Interviewer: Let's start with the target, the Peptidase A2 domain-containing protein from Terrabacteria group bacterium ANGP1, perhaps one domain of it. Target sequence: MPRYRYGRQHTPPAPVLPVRVGRPGAAPEIFFSALVDTGADISVLPLGLPAQLHLPAVGRLTVVGVEGPPRSLPLYAVEVSVNGYRVIARAVSLGTTPLIGRELINKMLMRFDGPKALLEVSFP
The binder is a 77-residue minibinder. Starting sequence: MSRVIIRDDDGFIVELRVRKDGREYDLVPDENDAADRMTLADGTPVFMIRRRGDTLTLTLDNGEIVTFDLRDYPPLQ

Predicted complex (target, then binder):
Amino acid sequence: MPRYRYGRQHTPPAPVLPVRVGRPGAAPEIFFSALVDTGADISVLPLGLPAQLHLPAVGRLTVVGVEGPPRSLPLYAVEVSVNGYRVIARAVSLGTTPLIGRELINKMLMRFDGPKALLEVSFP
Amino acid sequence: MSRVIIRDDDGFIVELRVRKDGREYDLVPDENDAADRMTLADGTPVFMIRRRGDTLTLTLDNGEIVTFDLRDYPPLQ
């Protein structure tokens, strides 16, 4: 089972995964690290990524933050590759930390070893 | 001196060692330590990597964007 050290750009260190993303059906073009966030319903891409990859909009999602009014955002389909396993996920694009949300998490077997700051991931 | 290695089945860059404008860009993702993010050998964090055809673009954590034309750097594969 592949092992990933927690990311130290977060305080305290947090479980992150390196992901490759691209337009569905195309080769992945962009590589970045994303925070594993079980509190997020869906994944969050870096700002501007859907335009760069020409991602198809597949709906809209209302996002509610701590401050300000609810925002309606385009929901995109994106092909995500983690350690060679490729899946289609749904995501919004925000200027915040990139996230792996529950829609994508639920397709994985994850083991969080907090004392060792390790995340283990496999795909059934 | 300068080289780029493409090794995964998706054709994604897995190793980069390039000198450009007096700076060395030495990037090797650590498969066993997916720590905070990719870093250059000098410790500079890399936020994002994009590859489109022969164009490779690094977005550094400070917002700097560095673009390489892979045709200038003969690949090993």
How does it sit?

Designer: Its fourth strand lies along a target strand, with backbone H-bonds from I49 to the target's F31 and from R51 to E29. Around that, M48 packs on I30 and L49, F47 on P46 and P98, and R50 and R52 form salt bridges with E29. The binder's loops cover the other side: D8, D10 and D33 pair with the target's R20, R86 and R5, while F12 and M38 pack on F31. Structures and outcomes alike are computed, not measured: each verdict on binding rests on a predicted score for the interface.

Interviewer: The first mutant carries E31D and F47L. E31 has no steady target contact; F47 packs on P46 and P98. Tell me what the pair does to affinity for the target.

Designer: Lowers it, by prediction. The model doesn't place this mutant confidently, so its new contacts can't be read. Leucine is smaller than phenylalanine and may cover the two prolines less well, but the two mutations aren't separated here.

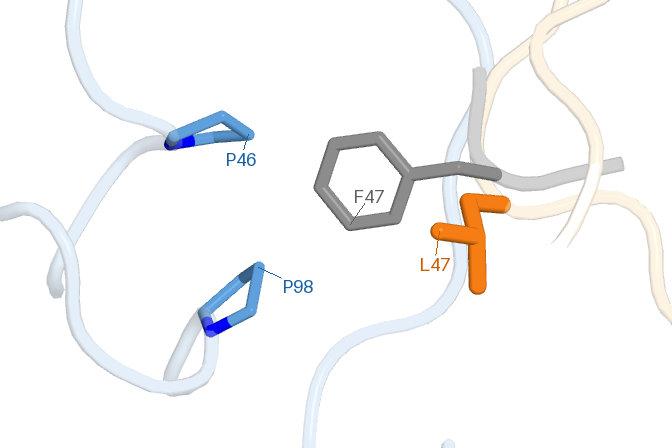
F47L, with the old side chain in gray, the new one in orange and the target's P46 and P98 in blue. Dashes in these pictures mark polar contacts in a single prediction; some don't hold up in repeat predictions, and the text doesn't count them.

Interviewer: Next, D33S with M48S, on the same starting design. D33 packs on R5 and forms a salt bridge with it; M48 packs on I30 and L49. How does the mutant bind compared with the working design?

Designer: More weakly, according to the prediction. Again there is no reliable pose to read. Serine has neither the charge to pair with R5 nor the nonpolar bulk to cover I30 and L49, so either mutation could contribute.

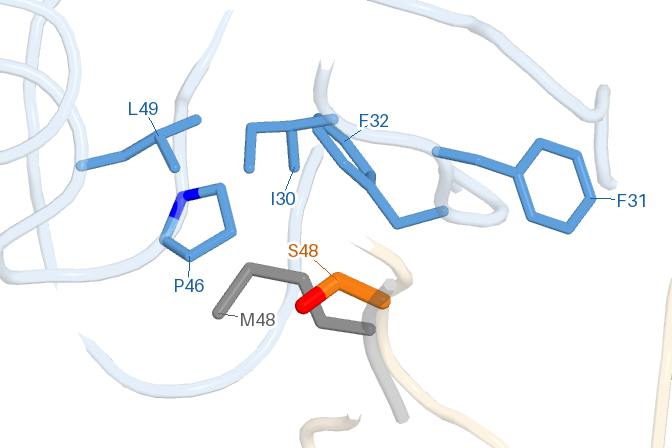
M48S beside the target's I30, F31, F32, P46 and L49.

Interviewer: Thinking about D8S and F12T for the binder. D8 has its salt bridge with R20, and F12 packs on R20 and F31. Worth it?

Designer: Not for binding; no real change is expected. The new contacts are uncertain, but the starting design seems not to depend heavily on these two side chains. The working design stays as it is.

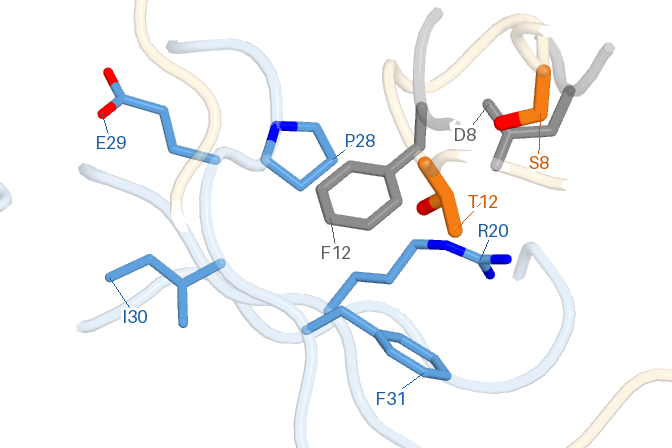
F12T and D8S, with the mutant laid onto the earlier design's pose, near the target's R20, P28, E29, I30 and F31.

Interviewer: Then F47I with R50L. F47 still packs on P46 and P98. R50 has a salt bridge with E29, packs on I30 and Q52, and its side chain H-bonds to the backbone of Q52. What does the pair do to affinity?

Designer: It is predicted to lower it. The pose is too uncertain to show what replaces those contacts. A likely reason is that leucine can't answer the charge on E29, though F47I may share the blame.

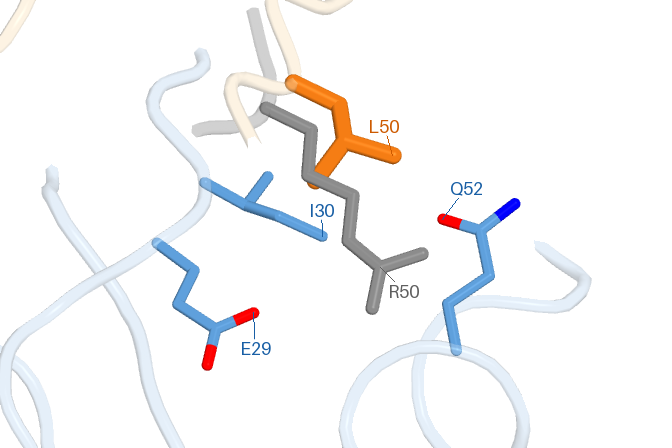
R50L beside the target's E29, I30 and Q52.

Interviewer: F47L comes back, now with P29A. P29 has no steady target contact. Describe how this one binds.

Designer: More tightly than the working design, by prediction, so A29 and L47 are carried forward. The pose shifts. A29 packs on F31, while L47 only grazes F32. E31 now forms a salt bridge with R20 and H-bonds to the backbone of G84; D8 loses its salt bridge with R20, and D33 and I49 lose packing. The smaller alanine may let the loop settle closer to F31. F47L was also in the first, weaker mutant, so its effect seems to depend on its company.

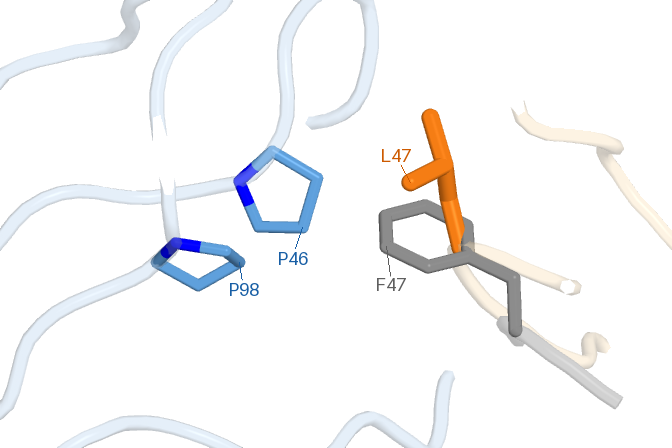
F47L beside the target's P46 and P98.

Interviewer: On that new working design, D30Y, E31K and R51S. D30 lightly touches P18 and F31, E31 holds R20 and the G84 backbone, and R51 makes its backbone H-bond to E29. Worth it?

Designer: Probably not; binding is predicted to fall a long way. The new contacts can't be trusted. E31K puts a positive charge where E31 met the positive R20, which probably hurts, but three mutations came together.

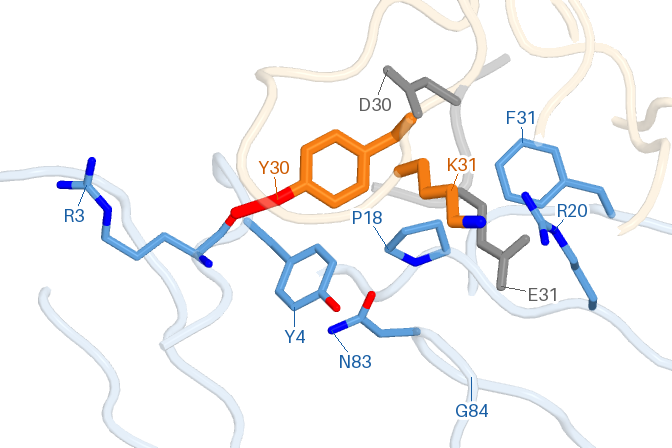
E31K and D30Y near the target's R3, Y4, P18, R20, F31, N83 and G84.

Interviewer: D36P with R51Q. D36 has only a light touch on F31, and R51 still offers that backbone H-bond. What happens to affinity?

Designer: The prediction raises it, and P36 and Q51 join the working design. P36 packs on P18, and Q51 keeps the backbone H-bond to E29. Nearby, F12 packs on P28, and the backbones of A29 and E31 H-bond to R20 and Y4. E31 loses its salt bridge with R20, so not every contact improves. Swapping a charged side chain for a nonpolar one probably suits the surface around P18.

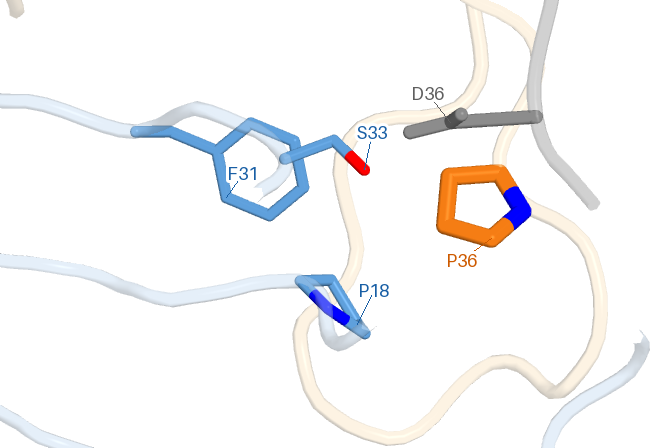
D36P beside the target's P18, F31 and S33.

Interviewer: Now A34P and A35E. A34 shares a backbone H-bond with R5, and A35 packs on R5. How does the mutant compare?

Designer: It is predicted to bind more tightly, so P34 and E35 are kept. P34 retains the backbone H-bond. E35 packs on R5 and forms salt bridges with both R5 and R8, and E31 regains its salt bridge with R20. The new negative charge between two arginines is the plainest explanation, though A34P isn't tested apart from it.

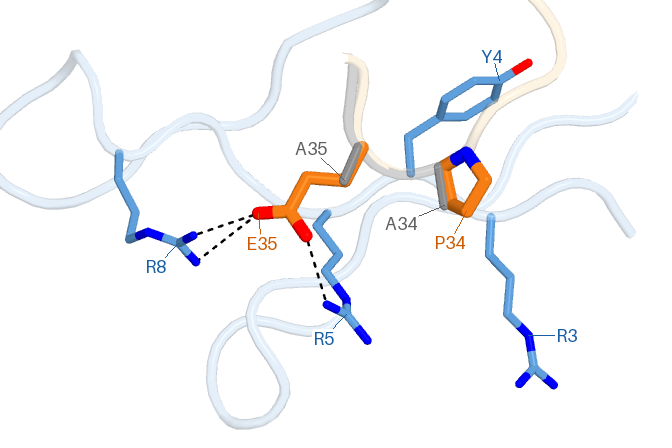
A34P and A35E near the target's R3, Y4, R5 and R8.

Interviewer: F12A and E31Q. F12 packs on R20, P28 and E29. E31 is busy: a backbone H-bond to Y4, a salt bridge with R20, side-chain H-bonds to S81 and the G84 backbone, and packing on S81 and N83. Worth it?

Designer: Probably not, with a large predicted loss of binding. A12 hardly reaches R20. Q31 keeps its bonds to Y4 and S81 but loses the salt bridge and the link to G84, and neighboring N32 loses its H-bond to N83. Less bulk at 12 and no charge at 31 both fit the result; which matters more is open.

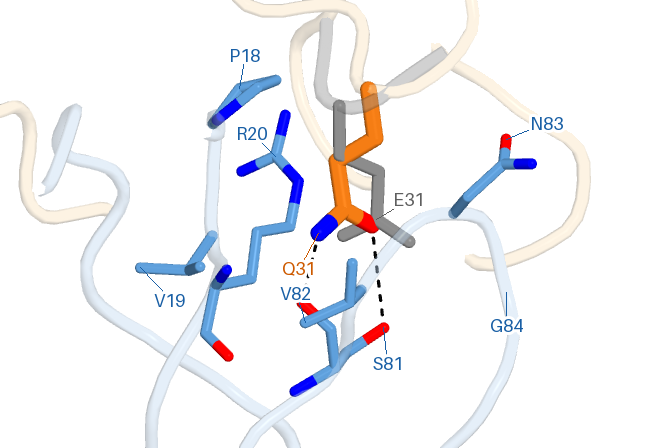
E31Q near the target's P18, V19, R20, S81, V82, N83 and G84.

Interviewer: A29V and M38W, then. Both old residues pack on F31. What do the larger side chains do to affinity?

Designer: They lower it sharply in the prediction. No dependable pose comes out, so this is only inference: added bulk at two positions that already meet F31 may crowd the site.

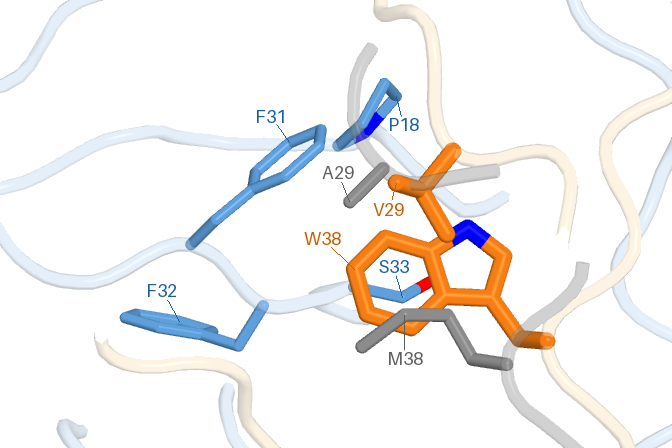
M38W and A29V near the target's P18, F31, F32 and S33.

Interviewer: E35R with L47G. E35 has the salt bridges with R5 and R8; L47 lightly touches F31 and F32. How does this mutant bind?

Designer: Far more weakly than the working design, as predicted. R35 still packs on R5, but now like charge faces like charge, which probably costs binding. G47 keeps only a light touch on the two phenylalanines. E31 also loses its salt bridge with R20, and P36 its packing on F31. L47G could add to the harm.

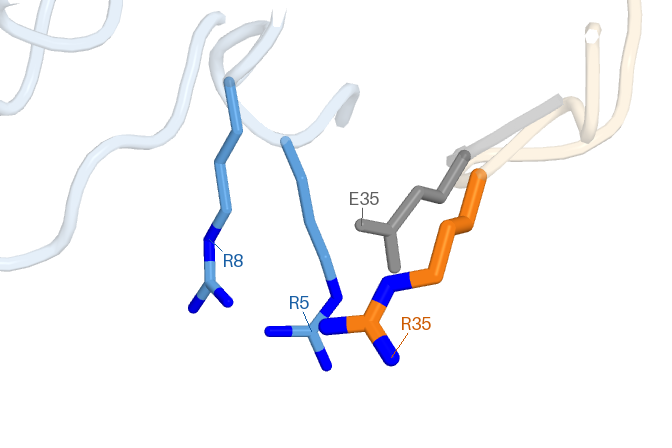
E35R beside the target's R5 and R8.

Interviewer: D8R with Q51V. In the current pose D8 has its salt bridge with R20 again, and Q51 has the backbone H-bond to E29. Worth it?

Designer: Not by this prediction, which shows a large fall. R8 of the binder finds no steady contact, while V51 keeps the backbone H-bond. Suspicion therefore leans toward D8R, which brings a positive charge near R20. The neutral D8S, tried earlier in another background, came without a loss.

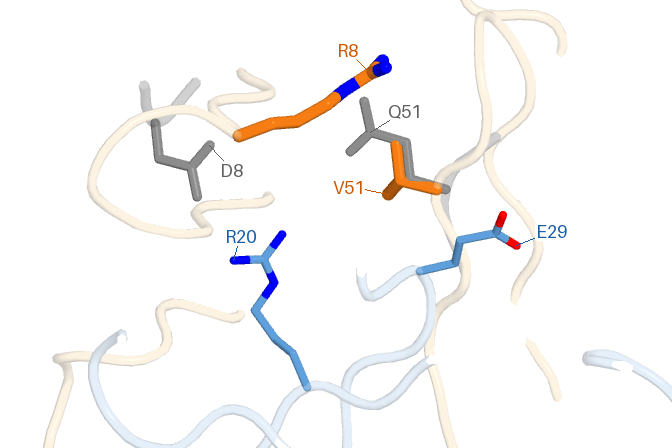
Q51V and D8R near the target's R20 and E29.

Interviewer: E31M and P34M. That gives up all of E31's polar side-chain contacts, and P34 has its backbone H-bond with R5. What does it do to affinity?

Designer: Leaves it about unchanged, by prediction, so the working design stands. M31 keeps the backbone H-bond to Y4 and packs on V19, R20 and F31. M34 keeps its bond to R5 and packs on R3. The nonpolar packing may make up for the lost salt bridge.

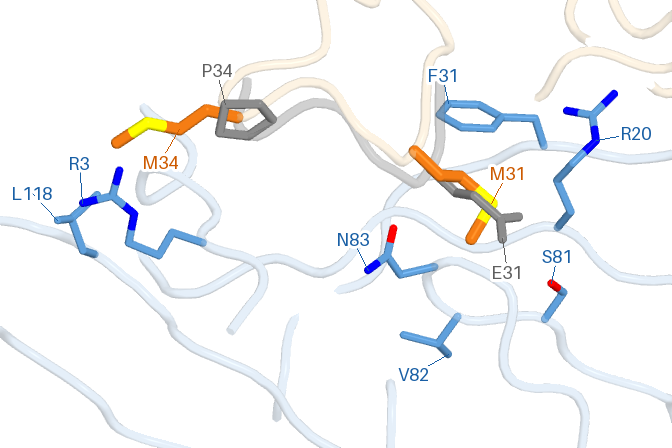
E31M and P34M near the target's R3, R20, F31, S81, V82, N83 and L118.

Interviewer: P36E and L47K. P36 packs on P18 and F31, and L47 just brushes F31 and F32. Describe the binding.

Designer: Much weaker than the working design's, on the prediction. E36 still packs on F31 but loses P18, and K47 only brushes F32. P34 also loses its backbone H-bond with R5. Charged side chains probably suit these nonpolar surroundings poorly, and the two can't be told apart.

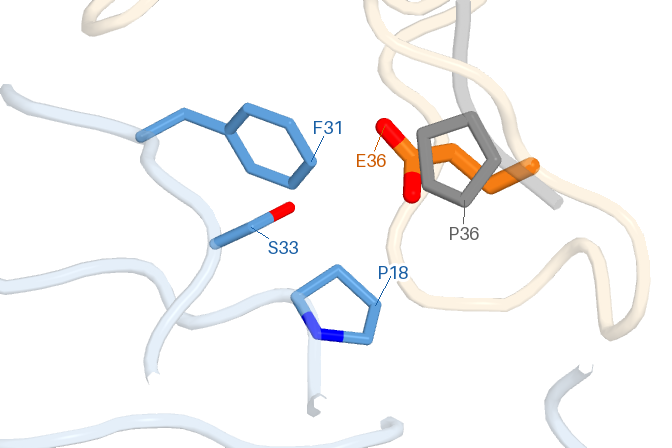
P36E beside the target's P18, F31 and S33.

Interviewer: Three together: N32S, P45W and R50H. N32 H-bonds to N83, P45 has no steady contact, and R50 has its salt bridge with E29 and its contacts with I30 and Q52. Worth it?

Designer: Probably, yes; a gain in binding is predicted, and S32, W45 and H50 are carried forward. W45 packs on R8 and Q9. H50 H-bonds to E29 and Q52 and still packs on I30. S32 barely touches N83, but E31 now H-bonds to that residue's backbone. The broad aromatic ring of W45 is a likely contributor, though none of the three is isolated.

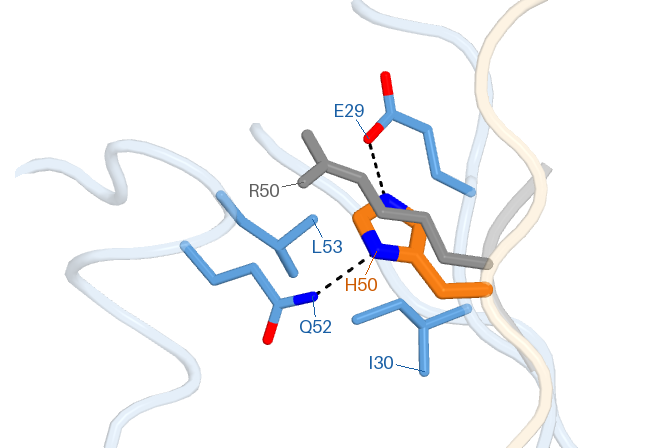
R50H beside the target's E29, I30, Q52 and L53.

Interviewer: S32E with P34A. S32 has light touches on Y4 and N83, and P34 its backbone H-bond with R5. What happens to affinity?

Designer: It drops a long way in the prediction. E32 packs on P2, and A34 hardly touches R5. D30 and D33 gain salt bridges with R20 and R3, but E31 loses its bonds to Y4, R20 and S81. The extra negative charge may pull the loop into a poorer arrangement.

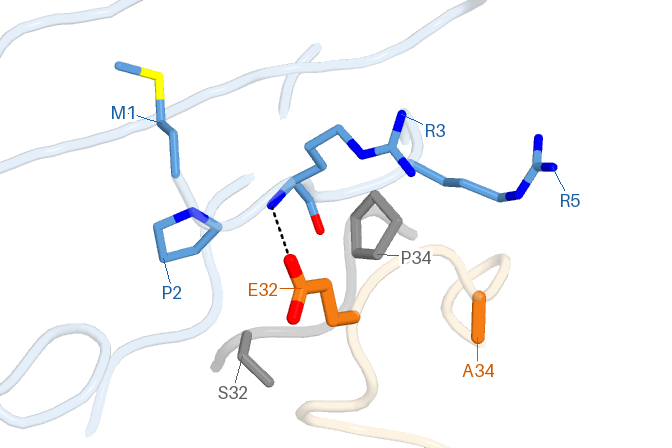
S32E and P34A, with the old binder laid onto the new pose, near the target's M1, P2, R3 and R5.

Interviewer: D33A with I49L. D33 now only grazes Y4 and P18; I49 has the backbone H-bond with F31. How does the mutant compare?

Designer: It is predicted to bind more weakly. L49 keeps its backbone bond and A33 still grazes Y4. P36 loses packing on F31, and M48 loses F32 but gains P46. These contacts don't clearly explain the fall.

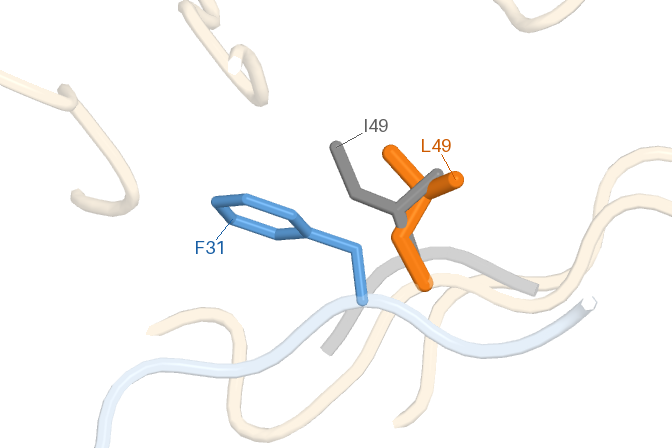
I49L beside the target's F31.

Interviewer: I49L again, this time with V28I. V28 has no steady target contact. Worth it?

Designer: Not for binding; about the same is expected. I28 also has no steady contact, and L49 keeps the bond to F31. E31 loses its salt bridge with R20, apparently without a net cost. Leucine and isoleucine are alike in size and polarity, so I49L looks tolerable, which shifts suspicion for the previous mutant toward D33A.

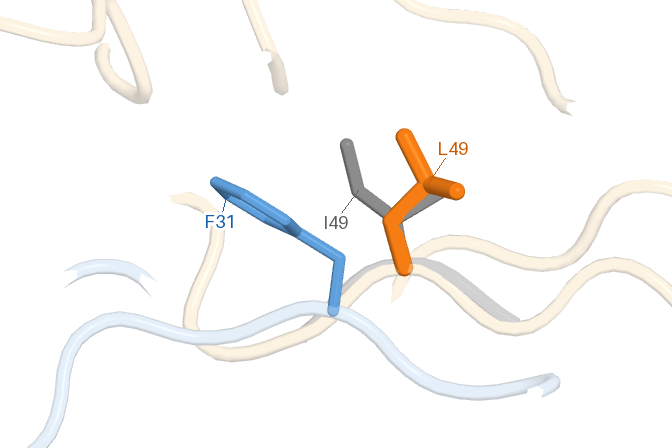
I49L, paired here with V28I, beside the target's F31.

Interviewer: So D33A without I49L, but with V14T and Q77N. Neither V14 nor Q77 has a steady contact. What does that do to affinity?

Designer: Lowers it, by prediction. T14 just reaches R20, N77 touches nothing steadily, and A33 grazes Y4 and P18 as D33 did. F12 loses E29, and M48 trades F32 for P46. D33A is again present in a weaker mutant, but the contacts don't show why the aspartate would matter.

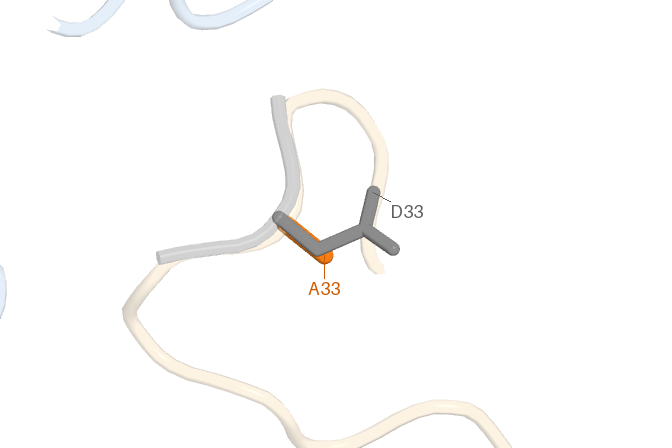
D33A, at a spot where no target residue is close enough to be drawn.

Interviewer: Which design is the overall best?

Designer: The working design with P29A, N32S, A34P, A35E, D36P, P45W, F47L, R50H and R51Q. It is predicted to bind far more tightly than the starting design, with a confident interface. Whether it really binds is unknown. Final sequence: MSRVIIRDDDGFIVELRVRKDGREYDLVADESDPEPRMTLADGTWVLMIHQRGDTLTLTLDNGEIVTFDLRDYPPLQ

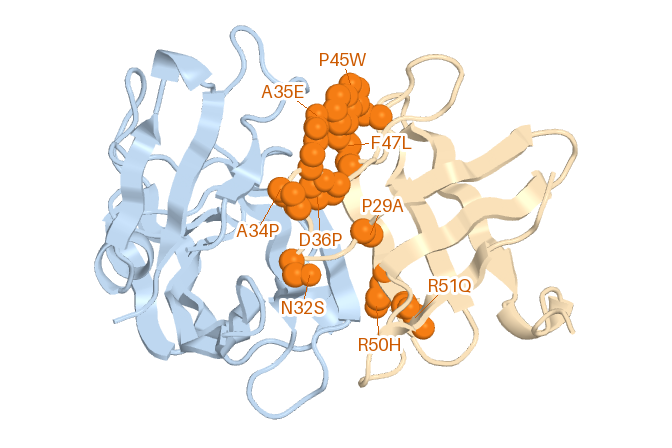
The whole final complex, with the target in pale blue, the binder in pale orange and the side chains that differ from the start as orange spheres.

Interviewer: What does this target want from a binder?

Designer: The predictions favor a strand laid along the target's E29 to F31, flanked by loops that answer its arginines. In the strand, M48 supplies nonpolar cover for I30, F32 and L49, and position 49 accepts isoleucine or leucine. Position 50 wants a polar side chain that can reach E29 and Q52, as histidine does. R52 pairs with E29 and was never varied. At 51 the backbone makes the contact, and glutamine is the choice in the best design.

In the loops, the predictions favor acid at 35, facing R5 and R8, and proline at 36, against P18 and F31. Small A29 and flexible M38 meet F31, and W45 covers R8 and Q9. E31 reaches R20, S81 and the N83–G84 backbone, yet methionine there, alongside P34M, costs nothing in the prediction. F12 adds packing on R20 and E29, but its importance is less settled. D33 is best left alone, since every mutant that changes it is predicted to be weaker.

What to avoid is mostly positive charge facing R5 or R20, charge at 36, and extra bulk around F31. Glycine or lysine at 47 also appears only in much weaker mutants. Most of these warnings come from mutations made together, so they are leanings rather than rules.